Nanobody mutations against cytochrome c oxidase assembly factor 6 homolog

Target, cytochrome c oxidase assembly factor 6 homolog: MTLSSRQRRREPGRRRARGQFAGMAAPSMKERQACWGARDEYWKCLDEKAEDASQCEQLRSAFESRCPQQWIKYFDKRRDYLKFKEKFEAGQFQPSKTTAQS

Starting nanobody, numbered sequentially along the chain: DVQLVESGGGSVQAGGSLRLSCAASGRTVSDATMAWFRQAPGKEREFVVAIESELGLTSYADSVKGRFTISVDNAKDTVYLQMNSLKPEDTAVYYCAAFGSNTKTRRPTTYWGLGTQVTVSS

Here is the predicted structure of the unmutated complex.
Amino acid sequence: MTLSSRQRRREPGRRRARGQFAGMAAPSMKERQACWGARDEYWKCLDEKAEDASQCEQLRSAFESRCPQQWIKYFDKRRDYLKFKEKFEAGQFQPSKTTAQS
Amino acid sequence: DVQLVESGGGSVQAGGSLRLSCAASGRTVSDATMAWFRQAPGKEREFVVAIESELGLTSYADSVKGRFTISVDNAKDTVYLQMNSLKPEDTAVYYCAAFGSNTKTRRPTTYWGLGTQVTVSS
């Protein structure tokens, strides 16, 4: 179990986004930790189920209940970019739909 | 429904420049990762560059670093690829792509344009 990988200082872009929310409905440290934990469990499920979100619905609901809506949108965009980047670094993009051929 | 339309392709001599455009409709460019890919005849489609403008993230293929620059005009929902110092090996059909998840289902979806031809002669 790798709890230390969730430290925010290892994600510089998130620090700048966090600063933009200071002074409004900024979550407490306890609320942030609960949100990040729920995100990590949901992301782990997506990793294990090959991005099939229909198999991760309970964890998605927990993620949505523990995180502010703006953070949910941010994390969804960040995951999309990371998954896309994995594919282009592996050279696995094809013009066909989801059924890829090399 | 998302549509991507590329333009700005053409023929140019080595060392020259071209600027490609990709106009998006049905989804804003700020809501997706936008990218350019290219495919030379008989070869697999390869990655050129990607941008997620809201997160401030860009990634370039090593073969185009320093020569190609991606940019976004969010007001026009248009992505640009400035291609400088063109080489014959840059000859390809260039495709605009949009990658993102459906906002309701979270399913990853990739949309592709029809492509624009770039020909670089030596």

All structures and binding effects described here were predicted by computation, not measured.

Trial 1. A50E decreased predicted affinity relative to the starting design, which served as the reference. The mutation replaced a methyl group in the binder's CDR2 loop with a longer, negatively charged side chain. Neither design could be placed reliably on the target, so no particular contact explained the loss.

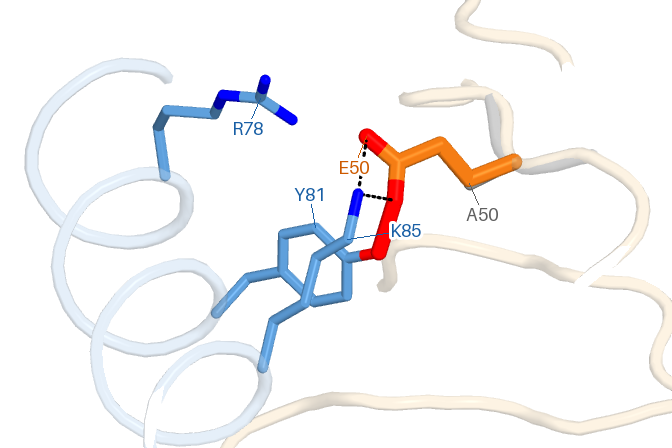
A50E, with the old binder laid onto the new pose, showing the old side chain in gray, the new one in orange and target Arg78, Tyr81 and Lys85 in blue. In every panel, a dashed line is a polar contact in that particular model; the text counts only contacts that most of the models share.

Trial 2. With T33D+S101G+R106T, predicted affinity decreased. The binder gained an acid in CDR1 and lost a hydroxyl and a positive charge from CDR3, becoming more negative overall. Its position on the target remained uncertain, and the effects of the three mutations could not be separated.

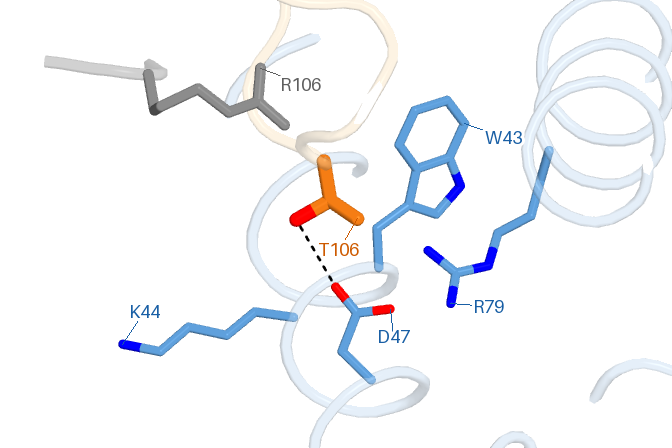
R106T near target Trp43, Lys44, Asp47 and Arg79, with the old binder laid onto the new pose.

Trial 3. L57G+R106K+T110H lowered predicted affinity. Glycine removed a hydrophobic side chain from the binder's CDR2, while in CDR3 lysine preserved a positive charge and histidine introduced a ring. Glycine can make a loop more costly to order on binding, but there was no dependable model of the complex to support that explanation.

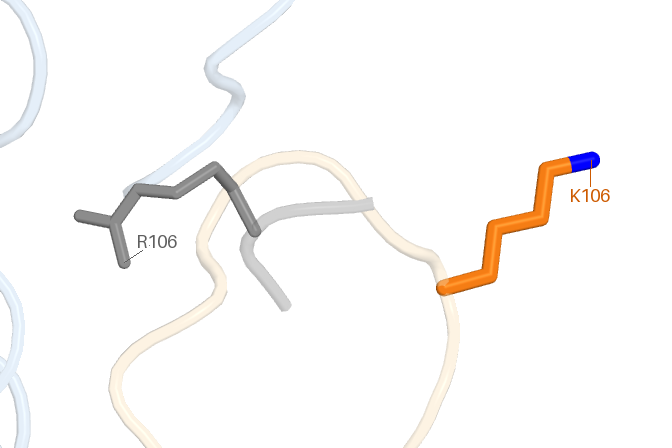
R106K, with the old binder laid onto the new pose and no target residue close enough to draw.

Trial 4. Predicted affinity fell with L55T. This CDR2 mutation exchanged leucine for a shorter, polar side chain that branches close to the backbone. Because it was made alone, it showed a preference for leucine over threonine here, although the binding geometry was too uncertain to reveal why.

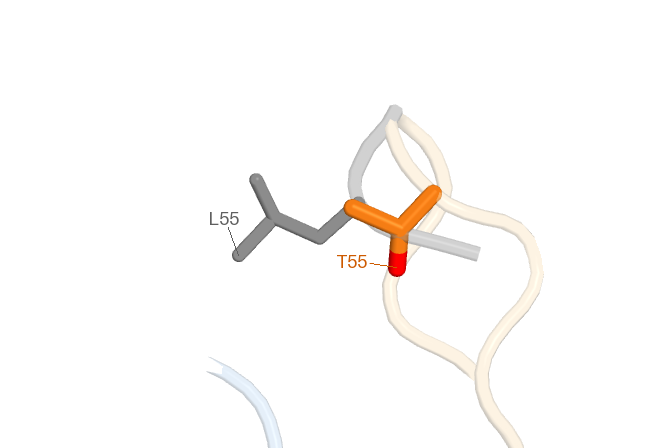
L55T, with the old binder superimposed on the new pose and no target residue within drawing range.

Trial 5. D31G+S101G brought a decrease in predicted affinity. The binder lost a carboxylate from CDR1 and a hydroxyl from CDR3, and both loops gained backbone freedom. Lost polar interactions or added flexibility might have mattered, but neither design gave trustworthy contacts to compare.

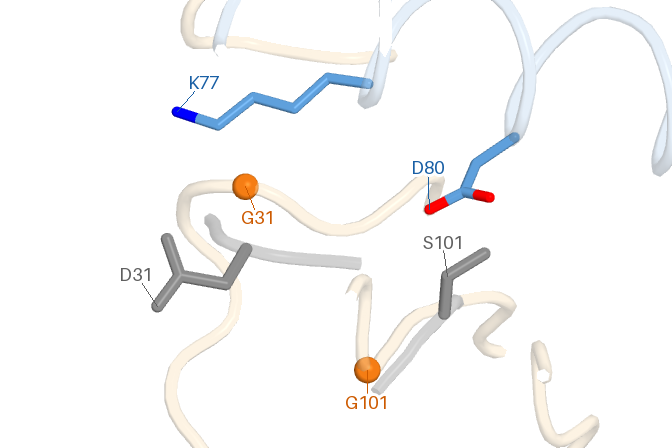
D31G+S101G, shown with target Lys77 and Asp80.

Trial 6. L57Y decreased predicted affinity. Tyrosine put a broad aromatic ring and a hydroxyl where the binder's CDR2 had carried an aliphatic side chain. The extra surface brought no computed benefit, and the placement of the binder stayed unresolved.

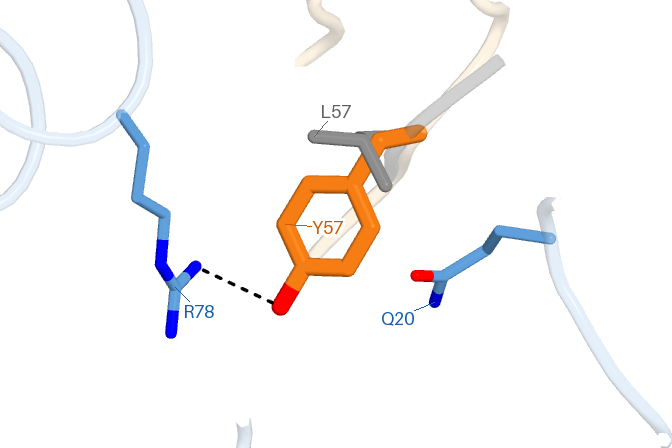
L57Y near target Gln20 and Arg78, with the old binder laid onto the new pose.

Trial 7. For L55W, predicted affinity decreased. No reliable interface emerged, but smaller threonine and larger tryptophan had now both fared worse than leucine at this CDR2 position. That suggested that side-chain shape mattered as well as hydrophobicity.

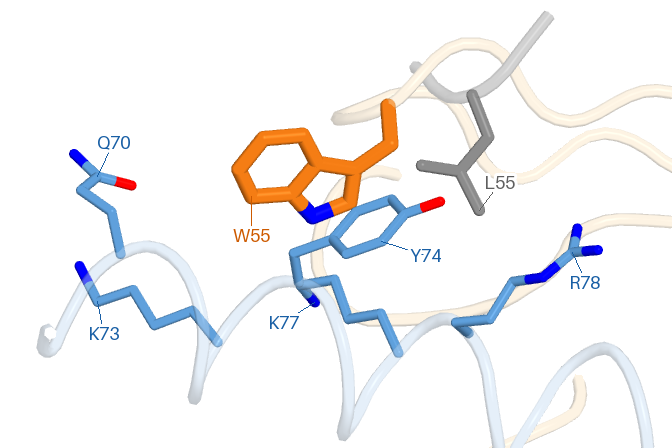
L55W, shown with target Gln70, Lys73, Tyr74, Lys77 and Arg78.

Trial 8. S30D+A50L+R106K reduced predicted affinity. It added an acid to CDR1, enlarged a small CDR2 side chain and exchanged one basic residue for another in CDR3. The complex was again too uncertain to interpret, and the starting design remained the reference.

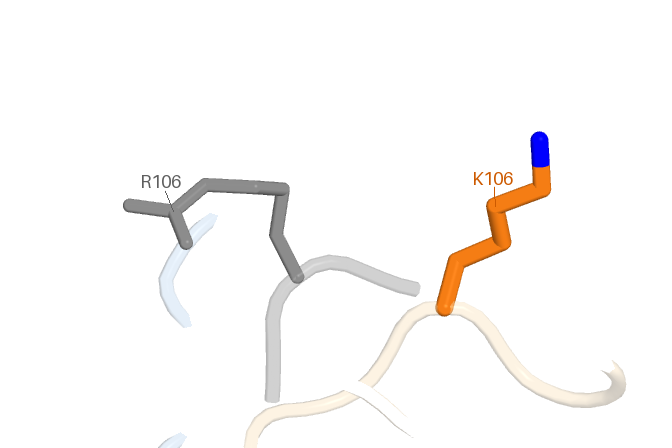
R106K, with the old binder overlaid on the new pose and no target residue near enough to show.

Trial 9. E52Q+L57I increased predicted affinity. With these two CDR2 mutations, the binder adopted a credible pose against a helical region of the target. Binder Gln52 grazed target Lys77 and Tyr81, while binder Ile57 rested against target Gln7 and Tyr81. A neutral amide is generally easier to shield from water than a carboxylate, which may have helped at position 52. However, neither mutation was tested alone, and there were no reliable earlier contacts for comparison. Both were carried forward in the new reference.

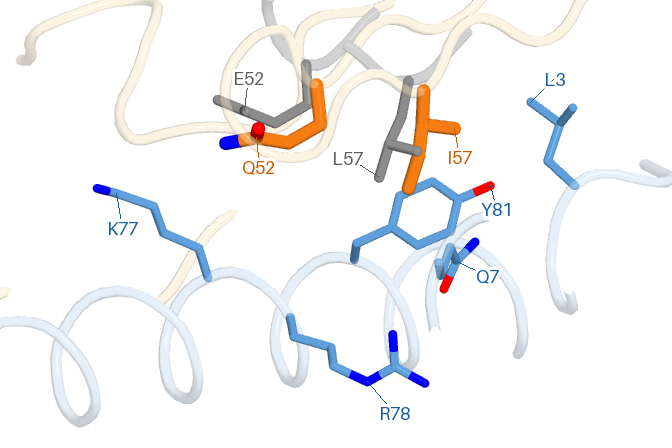
E52Q+L57I, shown with target Leu3, Gln7, Lys77, Arg78 and Tyr81.

Trial 10. L55S caused a large decrease in predicted affinity. In the reference, binder Leu55 nestled against target Tyr74, Arg78 and Tyr81, where aromatic rings and the hydrocarbon portion of arginine offered nonpolar surface. With serine, the binder no longer had a well-defined pose. Serine was probably too small and polar for this patch, and together with the threonine and tryptophan results, this pointed to a need for a medium-sized hydrophobic side chain.

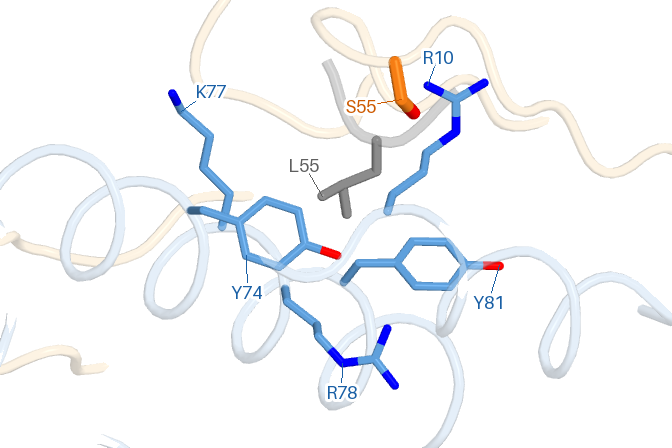
L55S near target Arg10, Tyr74, Lys77, Arg78 and Tyr81, with the variant laid onto the earlier design's pose.

Trial 11. With A50G+F99L, predicted affinity decreased sharply. Binder Ala50 in CDR2 had touched target Phe84, and binder Phe99 in CDR3 had lain against target Asp80, Lys83, Phe84 and Phe93. The variant could not be positioned with confidence. Both mutations trimmed side chains that met the same target ring, so poorer packing around target Phe84 was a plausible cause, though the share due to each was unknown.

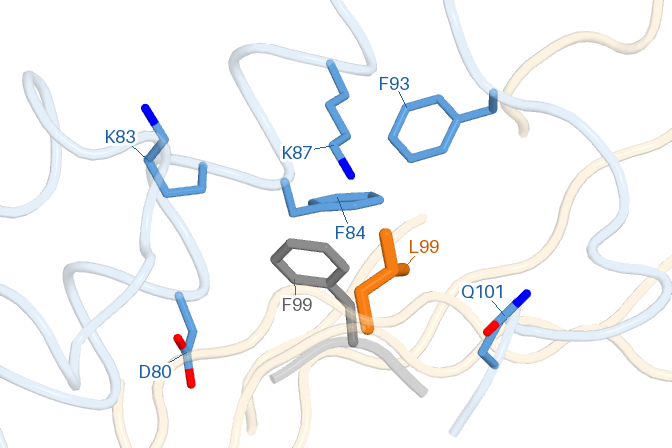
F99L, shown with target Asp80, Lys83, Phe84, Lys87, Phe93 and Gln101.

Trial 12. T33A left predicted affinity essentially unchanged. Binder Thr33 in CDR1 had contacted target Phe84, and alanine reached both that residue and target Tyr81 in a shifted pose. Binder Gln52 settled against target Tyr81, and binder Ser59 gained a hydrogen bond to that tyrosine and a contact with target Phe88. In exchange, binder Asp31 lost its packing against target Lys77, as did binder Leu55 against target Tyr81. The gains and losses appeared to cancel, and the reference kept threonine.

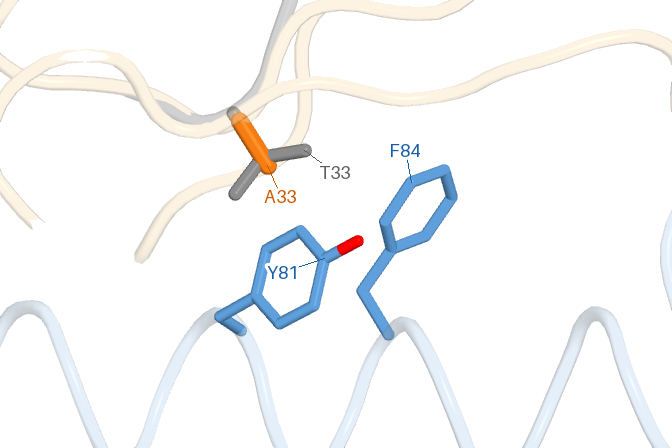
T33A, shown with target Tyr81 and Phe84.

Trial 13. Predicted affinity decreased with T33V+L55V+S59W. In the reference, binder Thr33 met target Phe84, binder Leu55 met target Tyr74, Arg78 and Tyr81, and binder Ser59 in CDR2 had no consistent partner. After the mutations, no dependable pose remained. Valine may have been too short at position 55, or tryptophan too bulky at position 59, but this trial isolated none of the three changes.

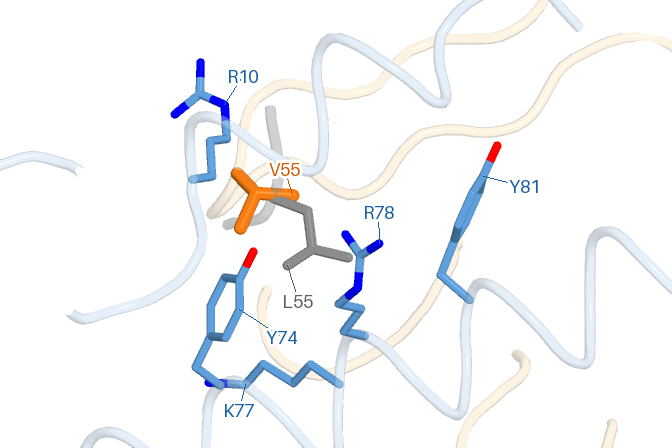
L55V near target Arg10, Tyr74, Lys77, Arg78 and Tyr81, with the variant laid onto the earlier design's pose.

Trial 14. G100K+R106Y+T110N, all in CDR3, lowered predicted affinity. Binder Arg106 had formed a salt bridge with target Glu64 while lying against the like-charged target Arg60, whereas tyrosine contacted target Leu46, Glu51 and Arg79. Binder positions 100 and 110 only brushed target Asp80 and Ala100, respectively, both before and after. The pose shifted, bringing binder Thr33 against target Tyr81 but removing the packing of binder Asp31 and Glu54 against target Lys77 and of binder Leu55 against target Tyr81. Those losses and the missing salt bridge may have outweighed any relief from charge repulsion. The trial 9 design remained the reference.

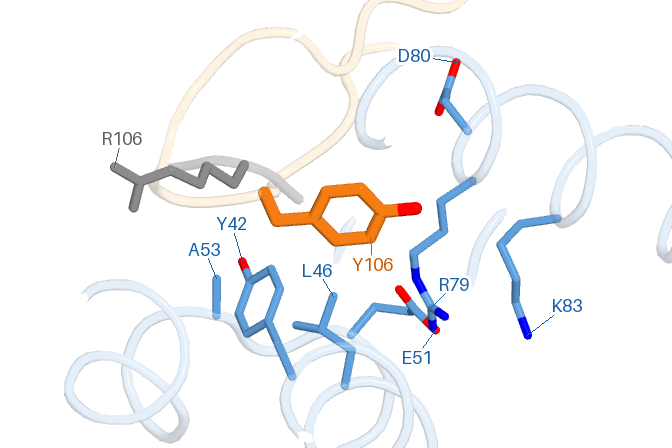
R106Y, shown with target Tyr42, Leu46, Glu51, Ala53, Arg79, Asp80 and Lys83.

Trial 15. Predicted affinity increased with P108L. Binder Pro108 in CDR3 had contacted Glu51 in a target loop. Leucine kept that contact and also reached target Asp80 and Lys83 on a helix. Charged residues have methylene groups against which a hydrophobic side chain can pack, so leucine's longer reach probably helped, although releasing proline's backbone constraint could also have contributed. P108L joined E52Q+L57I in the reference.

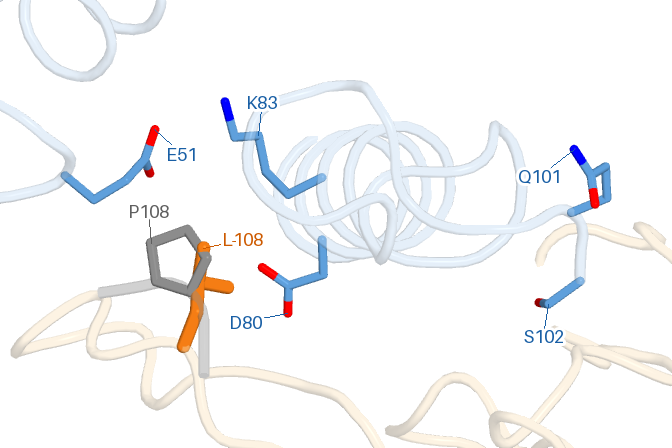
P108L, shown with target Glu51, Asp80, Lys83, Gln101 and Ser102.

Trial 16. S30I+F99L produced a large decrease in predicted affinity. Binder Ser30 in CDR1 had only skimmed target Lys77, and isoleucine found no lasting partner. Binder Phe99 had pressed against target Lys83 and Phe84, while leucine met target Phe84 and Phe93. Elsewhere, binder Ala35 lost contact with target Phe84, and binder Ser101 lost its backbone hydrogen bond to target Asp80. New packing from binder Gln52 and a hydrogen bond from binder Ser59, both to target Tyr81, did not compensate. Both variants containing F99L had fared much worse and were discarded, suggesting that the aromatic ring mattered, though each also carried a second mutation.

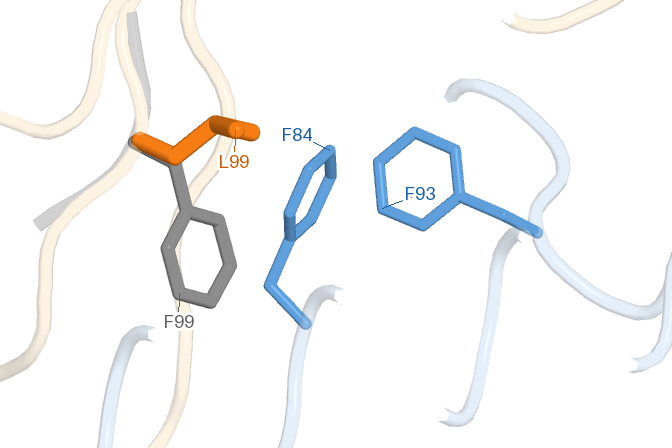
F99L near target Phe84 and Phe93, with the old binder laid onto the new pose.

Trial 17. I57L+T103P+R107A increased predicted affinity. Binder position 57 returned to its original leucine and still lay against target Tyr81, and binder Gln52 gained packing against the same tyrosine. CDR3 positions 103 and 107 had no persistent target contact before or after. Proline may have stiffened the loop, and alanine removed a positive charge, but the contacts did not establish which change helped. All three were kept.

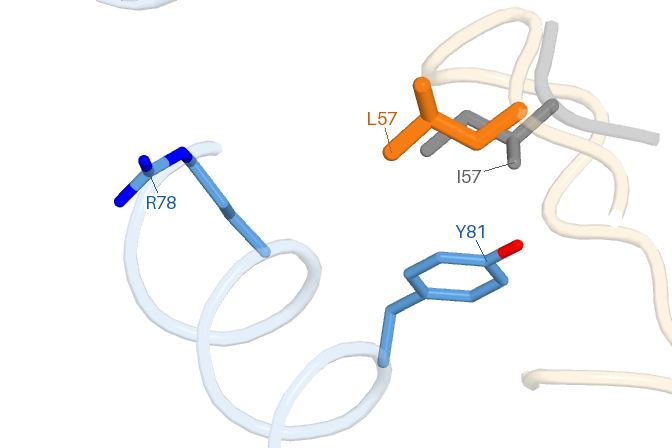
I57L, shown with target Arg78 and Tyr81.

The best design overall came from trial 17 and differed from the start by E52Q+T103P+R107A+P108L. Its predicted affinity was far higher than that of the starting nanobody, and its interface was modelled with moderate confidence.

Final sequence: DVQLVESGGGSVQAGGSLRLSCAASGRTVSDATMAWFRQAPGKEREFVVAIQSELGLTSYADSVKGRFTISVDNAKDTVYLQMNSLKPEDTAVYYCAAFGSNPKTRALTTYWGLGTQVTVSS

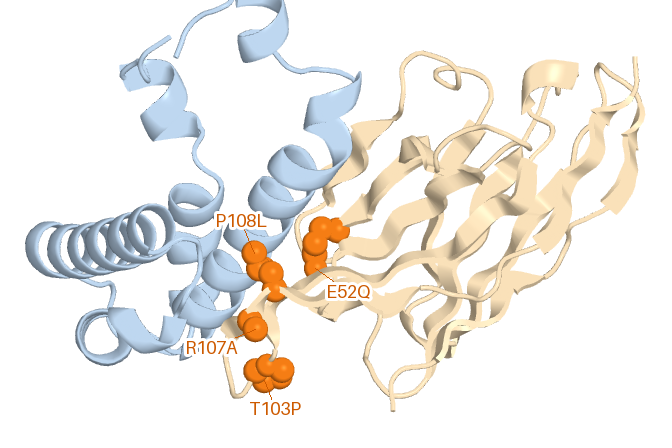
The whole final complex, with the target in pale blue, the binder in pale orange and the side chains that differ from the start as orange spheres.

The predictions favored a binder that covered the target's aromatic helical surface with closely fitting hydrophobic side chains. In the final model, binder Leu55 lay against target Tyr74, Lys77 and Arg78, while binder Thr33, Gln52 and Leu57 gathered around target Tyr81. Target Phe84 was surrounded by binder Thr33, Ala35, Ala50 and Phe99, together with framework residues Phe37 and Phe47. On the binder, single mutations gave the clearest support to leucine at position 55 and at position 108, which met target Glu51 and Lys83. Support for a small alanine at 50, neutral glutamine at 52, an aliphatic residue at 57 and an aromatic ring at 99 rested partly or wholly on combined mutations, as did that for Pro103 and Ala107. Position 33 accepted either threonine or alanine.

Around this core, the favored model placed complementary polar groups. Binder Asp31 and Glu54 formed salt bridges with target Lys77, and binder Arg106 formed one with target Asp76 despite remaining near target Arg60. Binder Ser59 and Ser101 made hydrogen bonds to target Glu89 and Asp80, respectively. The predictions argued against small polar or very bulky residues at binder position 55, glutamate at 50 and tyrosine at 57. More tentatively, they disfavored removing the ring at binder position 99 or stripping the side chains from binder Asp31 and Ser101.